Editing a nanobody against orotate phosphoribosyltransferase

The target was orotate phosphoribosyltransferase from Cyanophyceae: MQASGAVFNYYVDLRQIISDPNLFHRVLHSYGALLEGLDFDRIAGIPYGSLPTATGLSLALHKPLIYPRKEVKAHGARRLIEGDFNDGDRVVVVDDILITGGSVLEGISKLESSGLVVEDVVVFIDHGGQRDRRARERLQGAGYRVHAVLDIETITRTLVAAGRLTAEQAAVLA

The starting nanobody, numbered sequentially along its chain, was: DVQLQASGGGSVQAGGSLRLSCVASQNISSLINMGWYRQVPGSQRERVALIHGGRTHYAGSVEGRFTISRDNAKNSIYLQMNNLKPEDSAVYYCRAKKDDVYWGQGTQVTVSS

This is the structural model for those sequences.
């Protein structure tokens, strides 16, 4: 499992996704399919890795973009969040890889303390977390729903088909 | 820590009403995020109703039938459930969020057709 996790991290570098416009477009389409079934007013990206993806989704779905600031000063609720919003707006939280859930929960706390309402978290990869608590269970236990585009098995099959992994590397992940 | 005690579940026929109560161990006037959730076996817990910053929010499936309210003097929140349907059958949980999330014990609601 550790070897599988290490190879996974090597071959699923989210910076590589955003640097390949064709792949990025396909990734955004896959997120969009998940978001289509959700009822929300705004998209919030978890900084900083997910902000390119959240921006692409905002434009593709015509939904306003906001994000919780990574570092904040102890002033005013609106200083926690970048972008415009109204009190009570429903927000879907977007992140790239769900491993521990810590950055997502921290971002949610900033959003909620600013008067926003969060129910759904949408990620590209639910890594499955090999801790004694998976990030999905952590978020669900806090009262949030979790949606993921891909699991690790689907990713490795796709990468082998695209020539980005060898069969030997994929077998290590299996 | 905030401890929550949920009660008021039971069995009713479709079209009936129930009122759930959730009593907190501490003064709730400072808690801006309190709500009711429900869960059927095999599904994720779903939010039914929320009081957040003085505003109320409801799941689409219960809007117009359920009402969440709070009584700070009694350290309580309530869920009035009217025109109950069999699909409302679930274990209902109250939740409070401050820095951490606190859950009440579940109370079973069963609606028979």
């Amino acid at each position: 499992m550790q070897a599988s996790g290490a190879v996974f991290n090597y071959y699923v570098d989210l910076r590589q996704i955003i640097s390949d416009p064709n792949l990025f477009h396909r990734v955004l389409h896959s997120y969009g399919a998940l978001l289509e079934g959700l009822d929300f007013d705004r998209i919030a990206g978890i900084p900083y890795g997910s902000l390119p993806t959240a921006t692409g989704l905002s434009l593709a779905l015509h939904k306003p973009l906001i994000y919780p600031r990574k570092e904040v000063k102890a002033h005013g609720a609106r200083r926690l969040i970048e972008g415009d919003f109204n009190d009570g707006d429903r927000v879907v939280v977007v992140d790239d890889i769900l491993i521990t859930g810590g950055s997502v929960l921290e971002g949610i706390s900033k959003l909620e303390s600013s008067g926003l309402v969060v129910e759904d978290v949408v990620v590209f990869i639910d890594h499955g977390g090999q801790r004694d608590r998976r990030a999905r269970e952590r978020l669900q236990g806090a009262g949030y729903r979790v949606h993921a585009v891909l699991d690790i098995e689907t990713i490795t099959r796709t990468l082998v088909a695209a020539g980005r992994l060898t069969a030997e590397q994929a077998a290590v992940l299996a | 820590d905030v401890q929550l005690q949920a009660s008021g579940g039971g069995s009713v026929q479709a079209g009936g009403s129930l009122r759930l109560s959730c009593v907190a161990s501490q003064n709730i006037s400072s808690l801006i995020n309190m709500g009711w959730y429900r869960q059927v076996p095999g599904s994720q817990r779903e939010r039914v109703a929320l009081i957040h910053g003085g505003r109320t929010h409801y799941a689409g499936s219960v809007e117009g039938r359920f009402t969440i309210s709070r009584d700070n003097a009694k350290n309580s929140i309530y869920l009035q459930m009217n025109n109950l349907k069999p699909e409302d059958s679930a274990v209902y949980y109250c939740r409070a969020k401050k820095d951490d999330v606190y859950w009440g014990q579940g109370t079973q609601v069963t609606v028979s057709s």

Every structure and effect on binding described here was predicted computationally, and none was measured.

Round 1, L50I/R55N in the binder's CDR2, was favored by the calculation. R55 had formed a salt bridge with target D87; the shorter asparagine hydrogen-bonded to both the side chain and backbone of D87 and lay against target G88. I50 rested on target V117, as leucine had. Binder I32 and N33 also gained contact with target E112, although binder Q44 and H57 each gave up an interaction. Close hydrogen bonding may suit the D87 loop, but neither edit was tested alone. The variant became the incumbent.

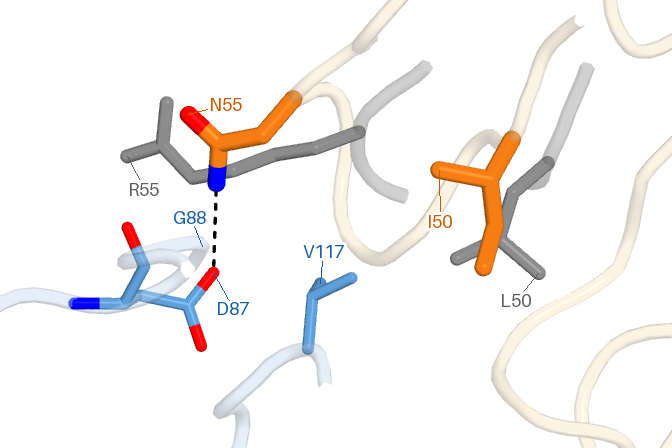
R55N and L50I beside target D87, G88 and V117, with old side chains gray, new ones orange and target residues blue. The close-ups each come from a single predicted structure, whose polar contacts are dashed; the text follows the consensus of the predictions, so the two can differ.

Round 2 tried N55Y/R95T/K97Q, which the calculation strongly disfavored. In the incumbent's CDR3, R95 hydrogen-bonded to target Y144 and the backbone of A142, while K97 hydrogen-bonded to S109 and paired with E112 on a target helix. Threonine and glutamine lack that reach and charge, and tyrosine may have crowded the D87 loop. The variant could not be placed reliably, so these reasons are inferences.

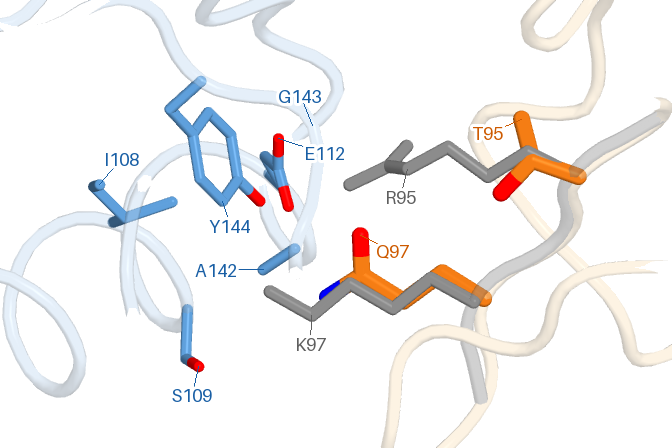
K97Q and R95T, overlaid on the incumbent's pose, near target S109, E112, A142 and Y144.

N33D/N55K/R95K, in round 3, was also heavily disfavored, and its position on the target was uncertain. N33 in the binder's CDR1 had touched target E112, so aspartate probably brought like charges together. Lysine kept the charge at binder position 95 but lacked arginine's branched array of hydrogen-bond donors, and at 55 it replaced the compact amide that had engaged target D87.

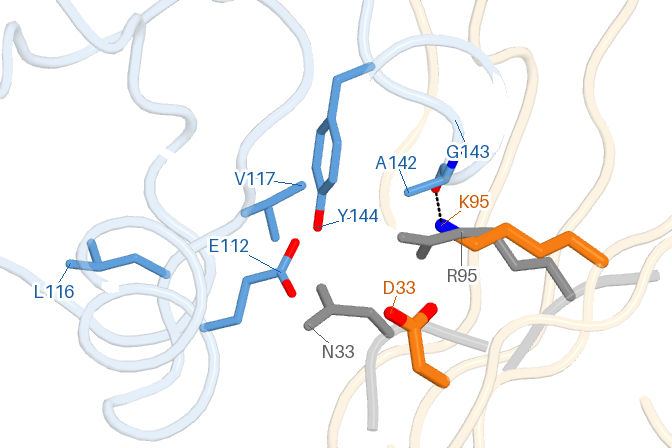
R95K and N33D with target E112, A142 and Y144.

In round 4, I50K/V101A was disfavored by a wide margin, with no dependable model of the complex. Binder I50 had covered target V117, and V101 in CDR3 had covered target A142. Putting a charge against the first nonpolar patch and withdrawing carbon from the second could each have been costly.

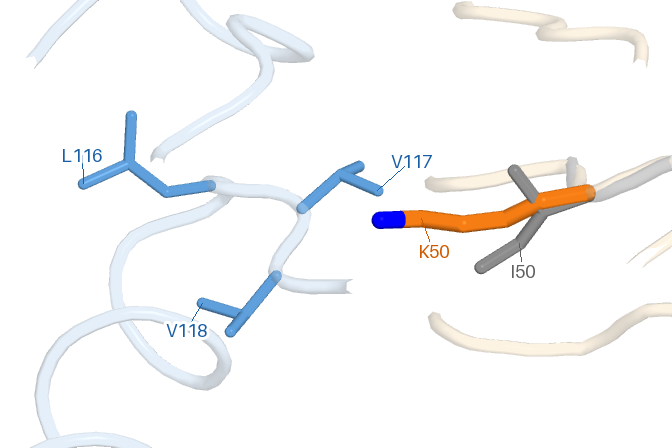
I50K, superposed on the incumbent's pose, by target L116, V117 and V118.

Round 5 combined H52I/N55K/R95L, and the calculation sharply disfavored it, leaving the binding mode unresolved. Binder H52 in CDR2 had only leaned on target G115, whereas N55 and R95 had supplied hydrogen bonds. A leucine side chain cannot donate to target A142 or Y144, which plausibly explains part of the loss.

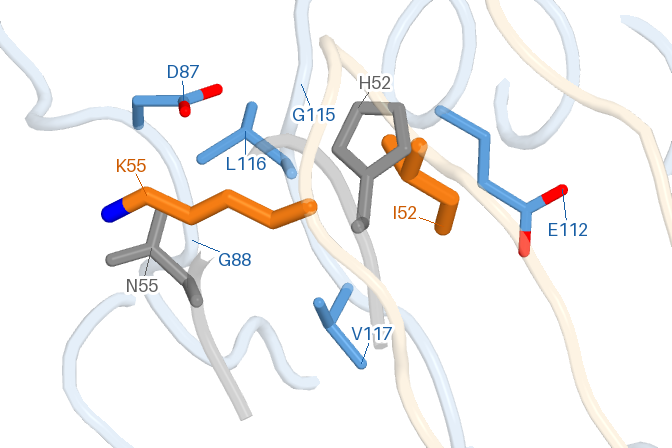
H52I and N55K near target D87, G88, G115 and V117.

With N33P/N55R, round 6 gave a strongly disfavored variant that found no convincing placement. Restoring arginine removed the asparagine that hydrogen-bonded to target D87, but the starting design had accommodated R55. Suspicion therefore also fell on proline, which may have distorted CDR1 beside target E112.

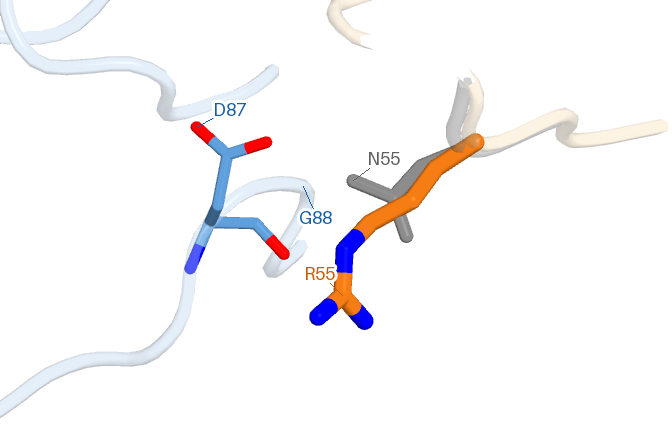
N55R, laid onto the incumbent's pose, next to target D87 and G88.

Round 7 changed CDR3 with R95Q/V101F and was markedly disfavored. Both original residues had met target A142. Glutamine may have been too short to reproduce the arginine's hydrogen bonds, and phenylalanine too large for the valine's space, although no trustworthy structure was available to check either idea.

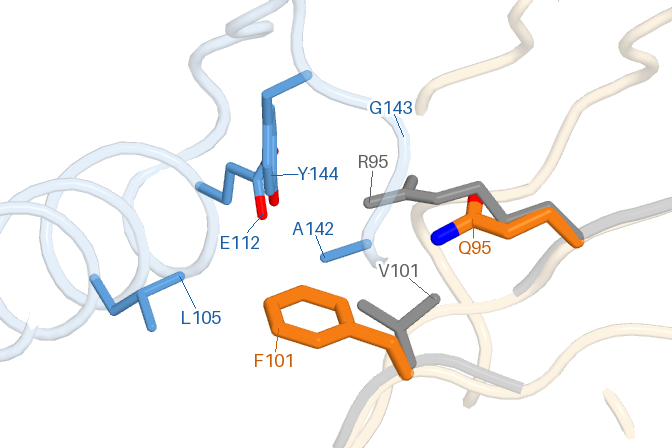
V101F and R95Q, overlaid on the incumbent's pose, around target A142, G143 and Y144.

For N33I/N55S/K97M in round 8, the calculation strongly disfavored the variant and settled on no clear complex. Methionine resembles lysine in shape but cannot replace its salt bridge to target E112 or donate a hydrogen bond to S109. Isoleucine removed another polar neighbor of E112, and serine may have fallen short of target D87.

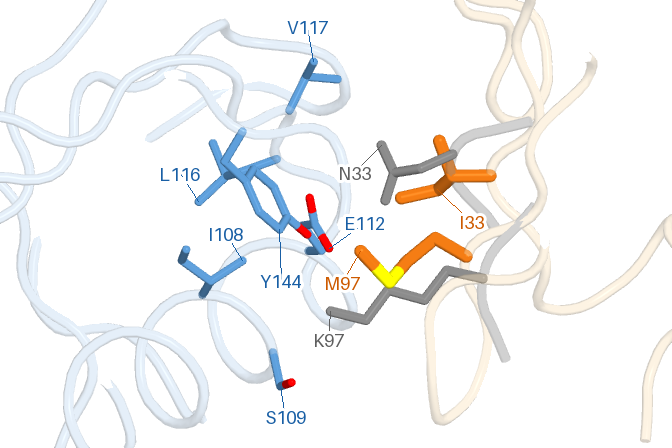
K97M and N33I, superposed on the incumbent's pose, with target S109, E112 and V117.

Round 9, I32F/R95K/K97A, was heavily disfavored and could not be positioned with confidence. Binder I32 in CDR1 and K97 had both contacted target E112, so the edits added bulk beside that glutamate while removing its charged partner. R95K may also have weakened the hydrogen bonding to target A142 and Y144.

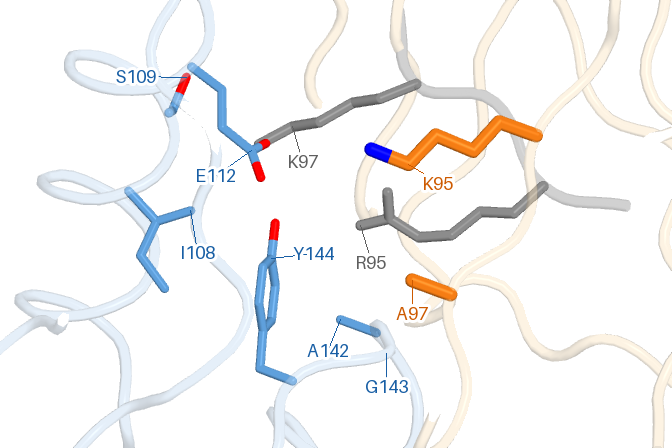
R95K and K97A facing target S109, E112, A142 and Y144.

Round 10 introduced S29L/N55H, which the calculation favored over the round 1 incumbent. Histidine preserved the hydrogen bonds to target D87 and the contact with G88, and also packed against D87. Binder position 29 in CDR1 made no persistent target contact before or after. The added packing is the visible explanation, though an indirect effect of L29 cannot be excluded. Both edits were carried forward.

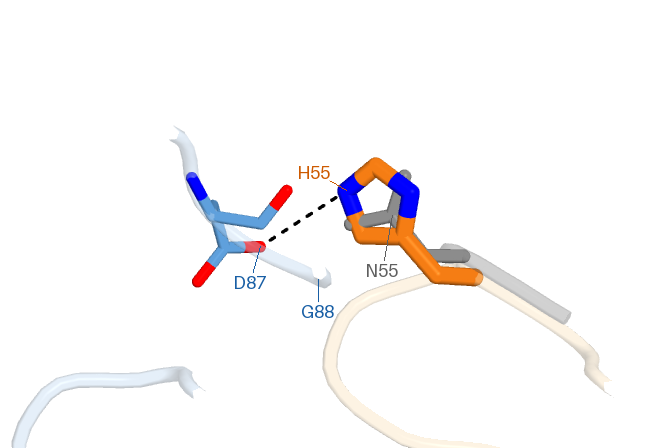
N55H beside target D87 and G88.

I50L/H52I/K97M followed in round 11 and was disfavored by a large margin, without a reliable binding geometry. L50 had been tolerated against target V117 at the start. Likelier culprits were the loss of K97's bonds to target S109 and E112, or a poor fit of isoleucine against target G115.

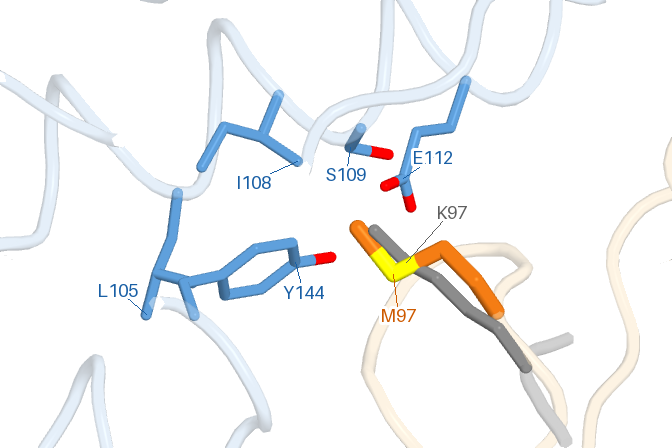
K97M among target I108, S109, E112 and Y144.

Round 12 tested I32Y/I50K/V101I, and the calculation strongly disfavored the combination. As in round 4, lysine replaced a nonpolar partner of target V117. The other edits enlarged side chains that had rested on target E112 and A142. Buried charge and crowding were both possible, but the modelled complex was too uncertain to distinguish them.

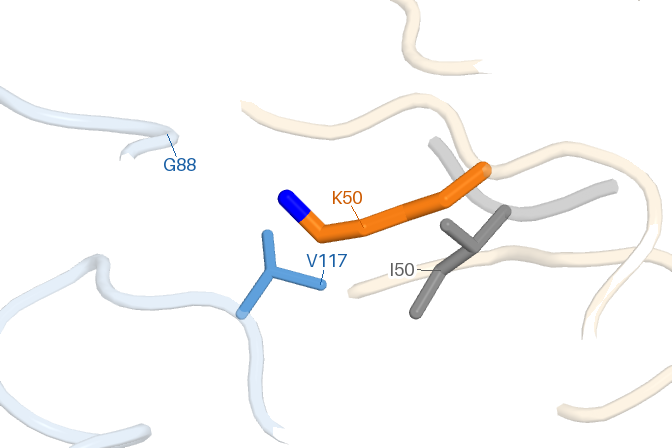
I50K near target G88 and V117.

In round 13, N33S/H52L/H55N was favored by the calculation and became the incumbent. Where H52 had touched only target G115, leucine spread across E112, G115, L116 and V117, and binder K97 gained a hydrogen bond to target Y144. In exchange, S33 made no lasting contact and I50 came away from target V117. N55 retained a hydrogen bond to target D87 and contact with G88. The broader packing of L52 probably outweighed the losses. Leucine branches farther from the backbone than isoleucine and may fit this surface better, although both H52I variants had also lost a key basic residue.

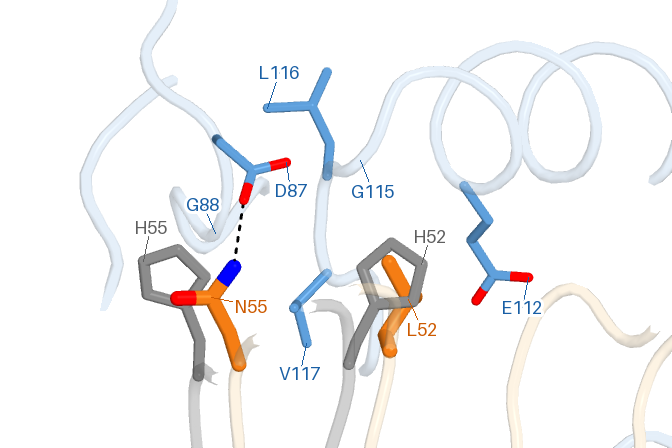
H52L and H55N with target D87, G88, E112, G115, L116 and V117.

Round 14 paired I32N/V101I and was sharply disfavored, yielding no well-defined complex. Asparagine replaced a nonpolar side chain lying on target E112, and isoleucine added a carbon against target A142. These modest contacts do not readily explain so large a drop.

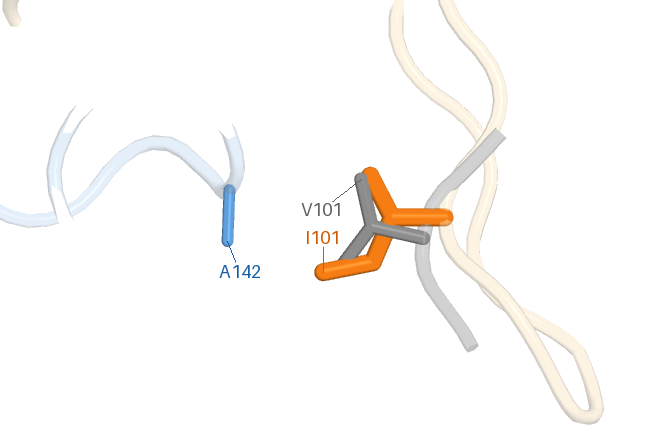
V101I next to target A142.

Round 15 brought I32S/N55Y/K97T, a set the calculation strongly disfavored. The nanobody adopted a different pose. Y55 lay on target R78 and L80 and hydrogen-bonded to the R78 backbone, T97 met target L105, and S32 only grazed target E106 and S109. Losing the bonds to target D87 and E112 probably released the earlier arrangement, and the new contacts did not compensate.

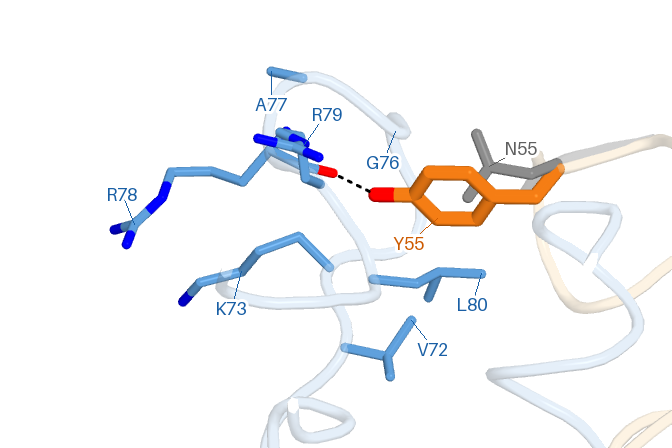
N55Y near target R78 and L80, with the incumbent laid onto the new pose.

The best design was the round 13 incumbent, carrying S29L/N33S/L50I/H52L/R55N. The calculation favored it greatly over the start and predicted its interface with confidence. Its sequence was: DVQLQASGGGSVQAGGSLRLSCVASQNILSLISMGWYRQVPGSQRERVAIILGGNTHYAGSVEGRFTISRDNAKNSIYLQMNNLKPEDSAVYYCRAKKDDVYWGQGTQVTVSS

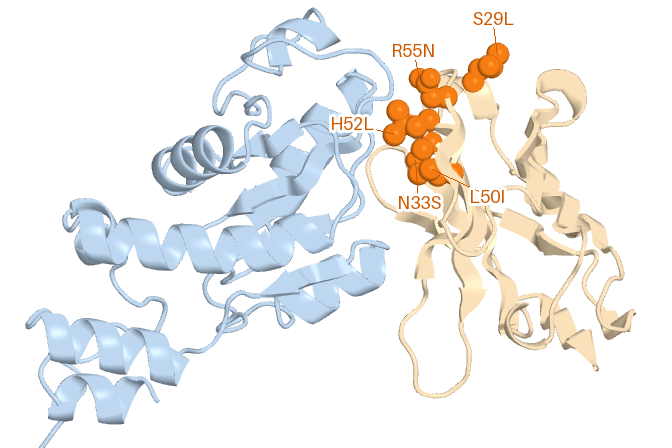
The final complex, with the target pale blue, the binder pale orange and side chains that differ from the start as orange spheres.

Against this target, the predictions favored long, basic hydrogen-bond donors in CDR3: R95 for target A142 and Y144, and K97 for target S109, E112 and Y144. They favored medium-sized aliphatic residues for packing, with binder L52 across target E112 and G115 to V117, I32 on E112 and V101 on A142. At binder position 55, asparagine or histidine suited target D87 and G88. The unedited binder residues Y37, R47, H57 and W103 hydrogen-bonded to the target backbone at G143, V118, G88 and G141, respectively. The disfavored variants included all those that replaced I32, R95, K97 or V101, put lysine at 50, or put lysine or tyrosine at 55. Those edits appear best avoided, although each was only ever tested alongside others.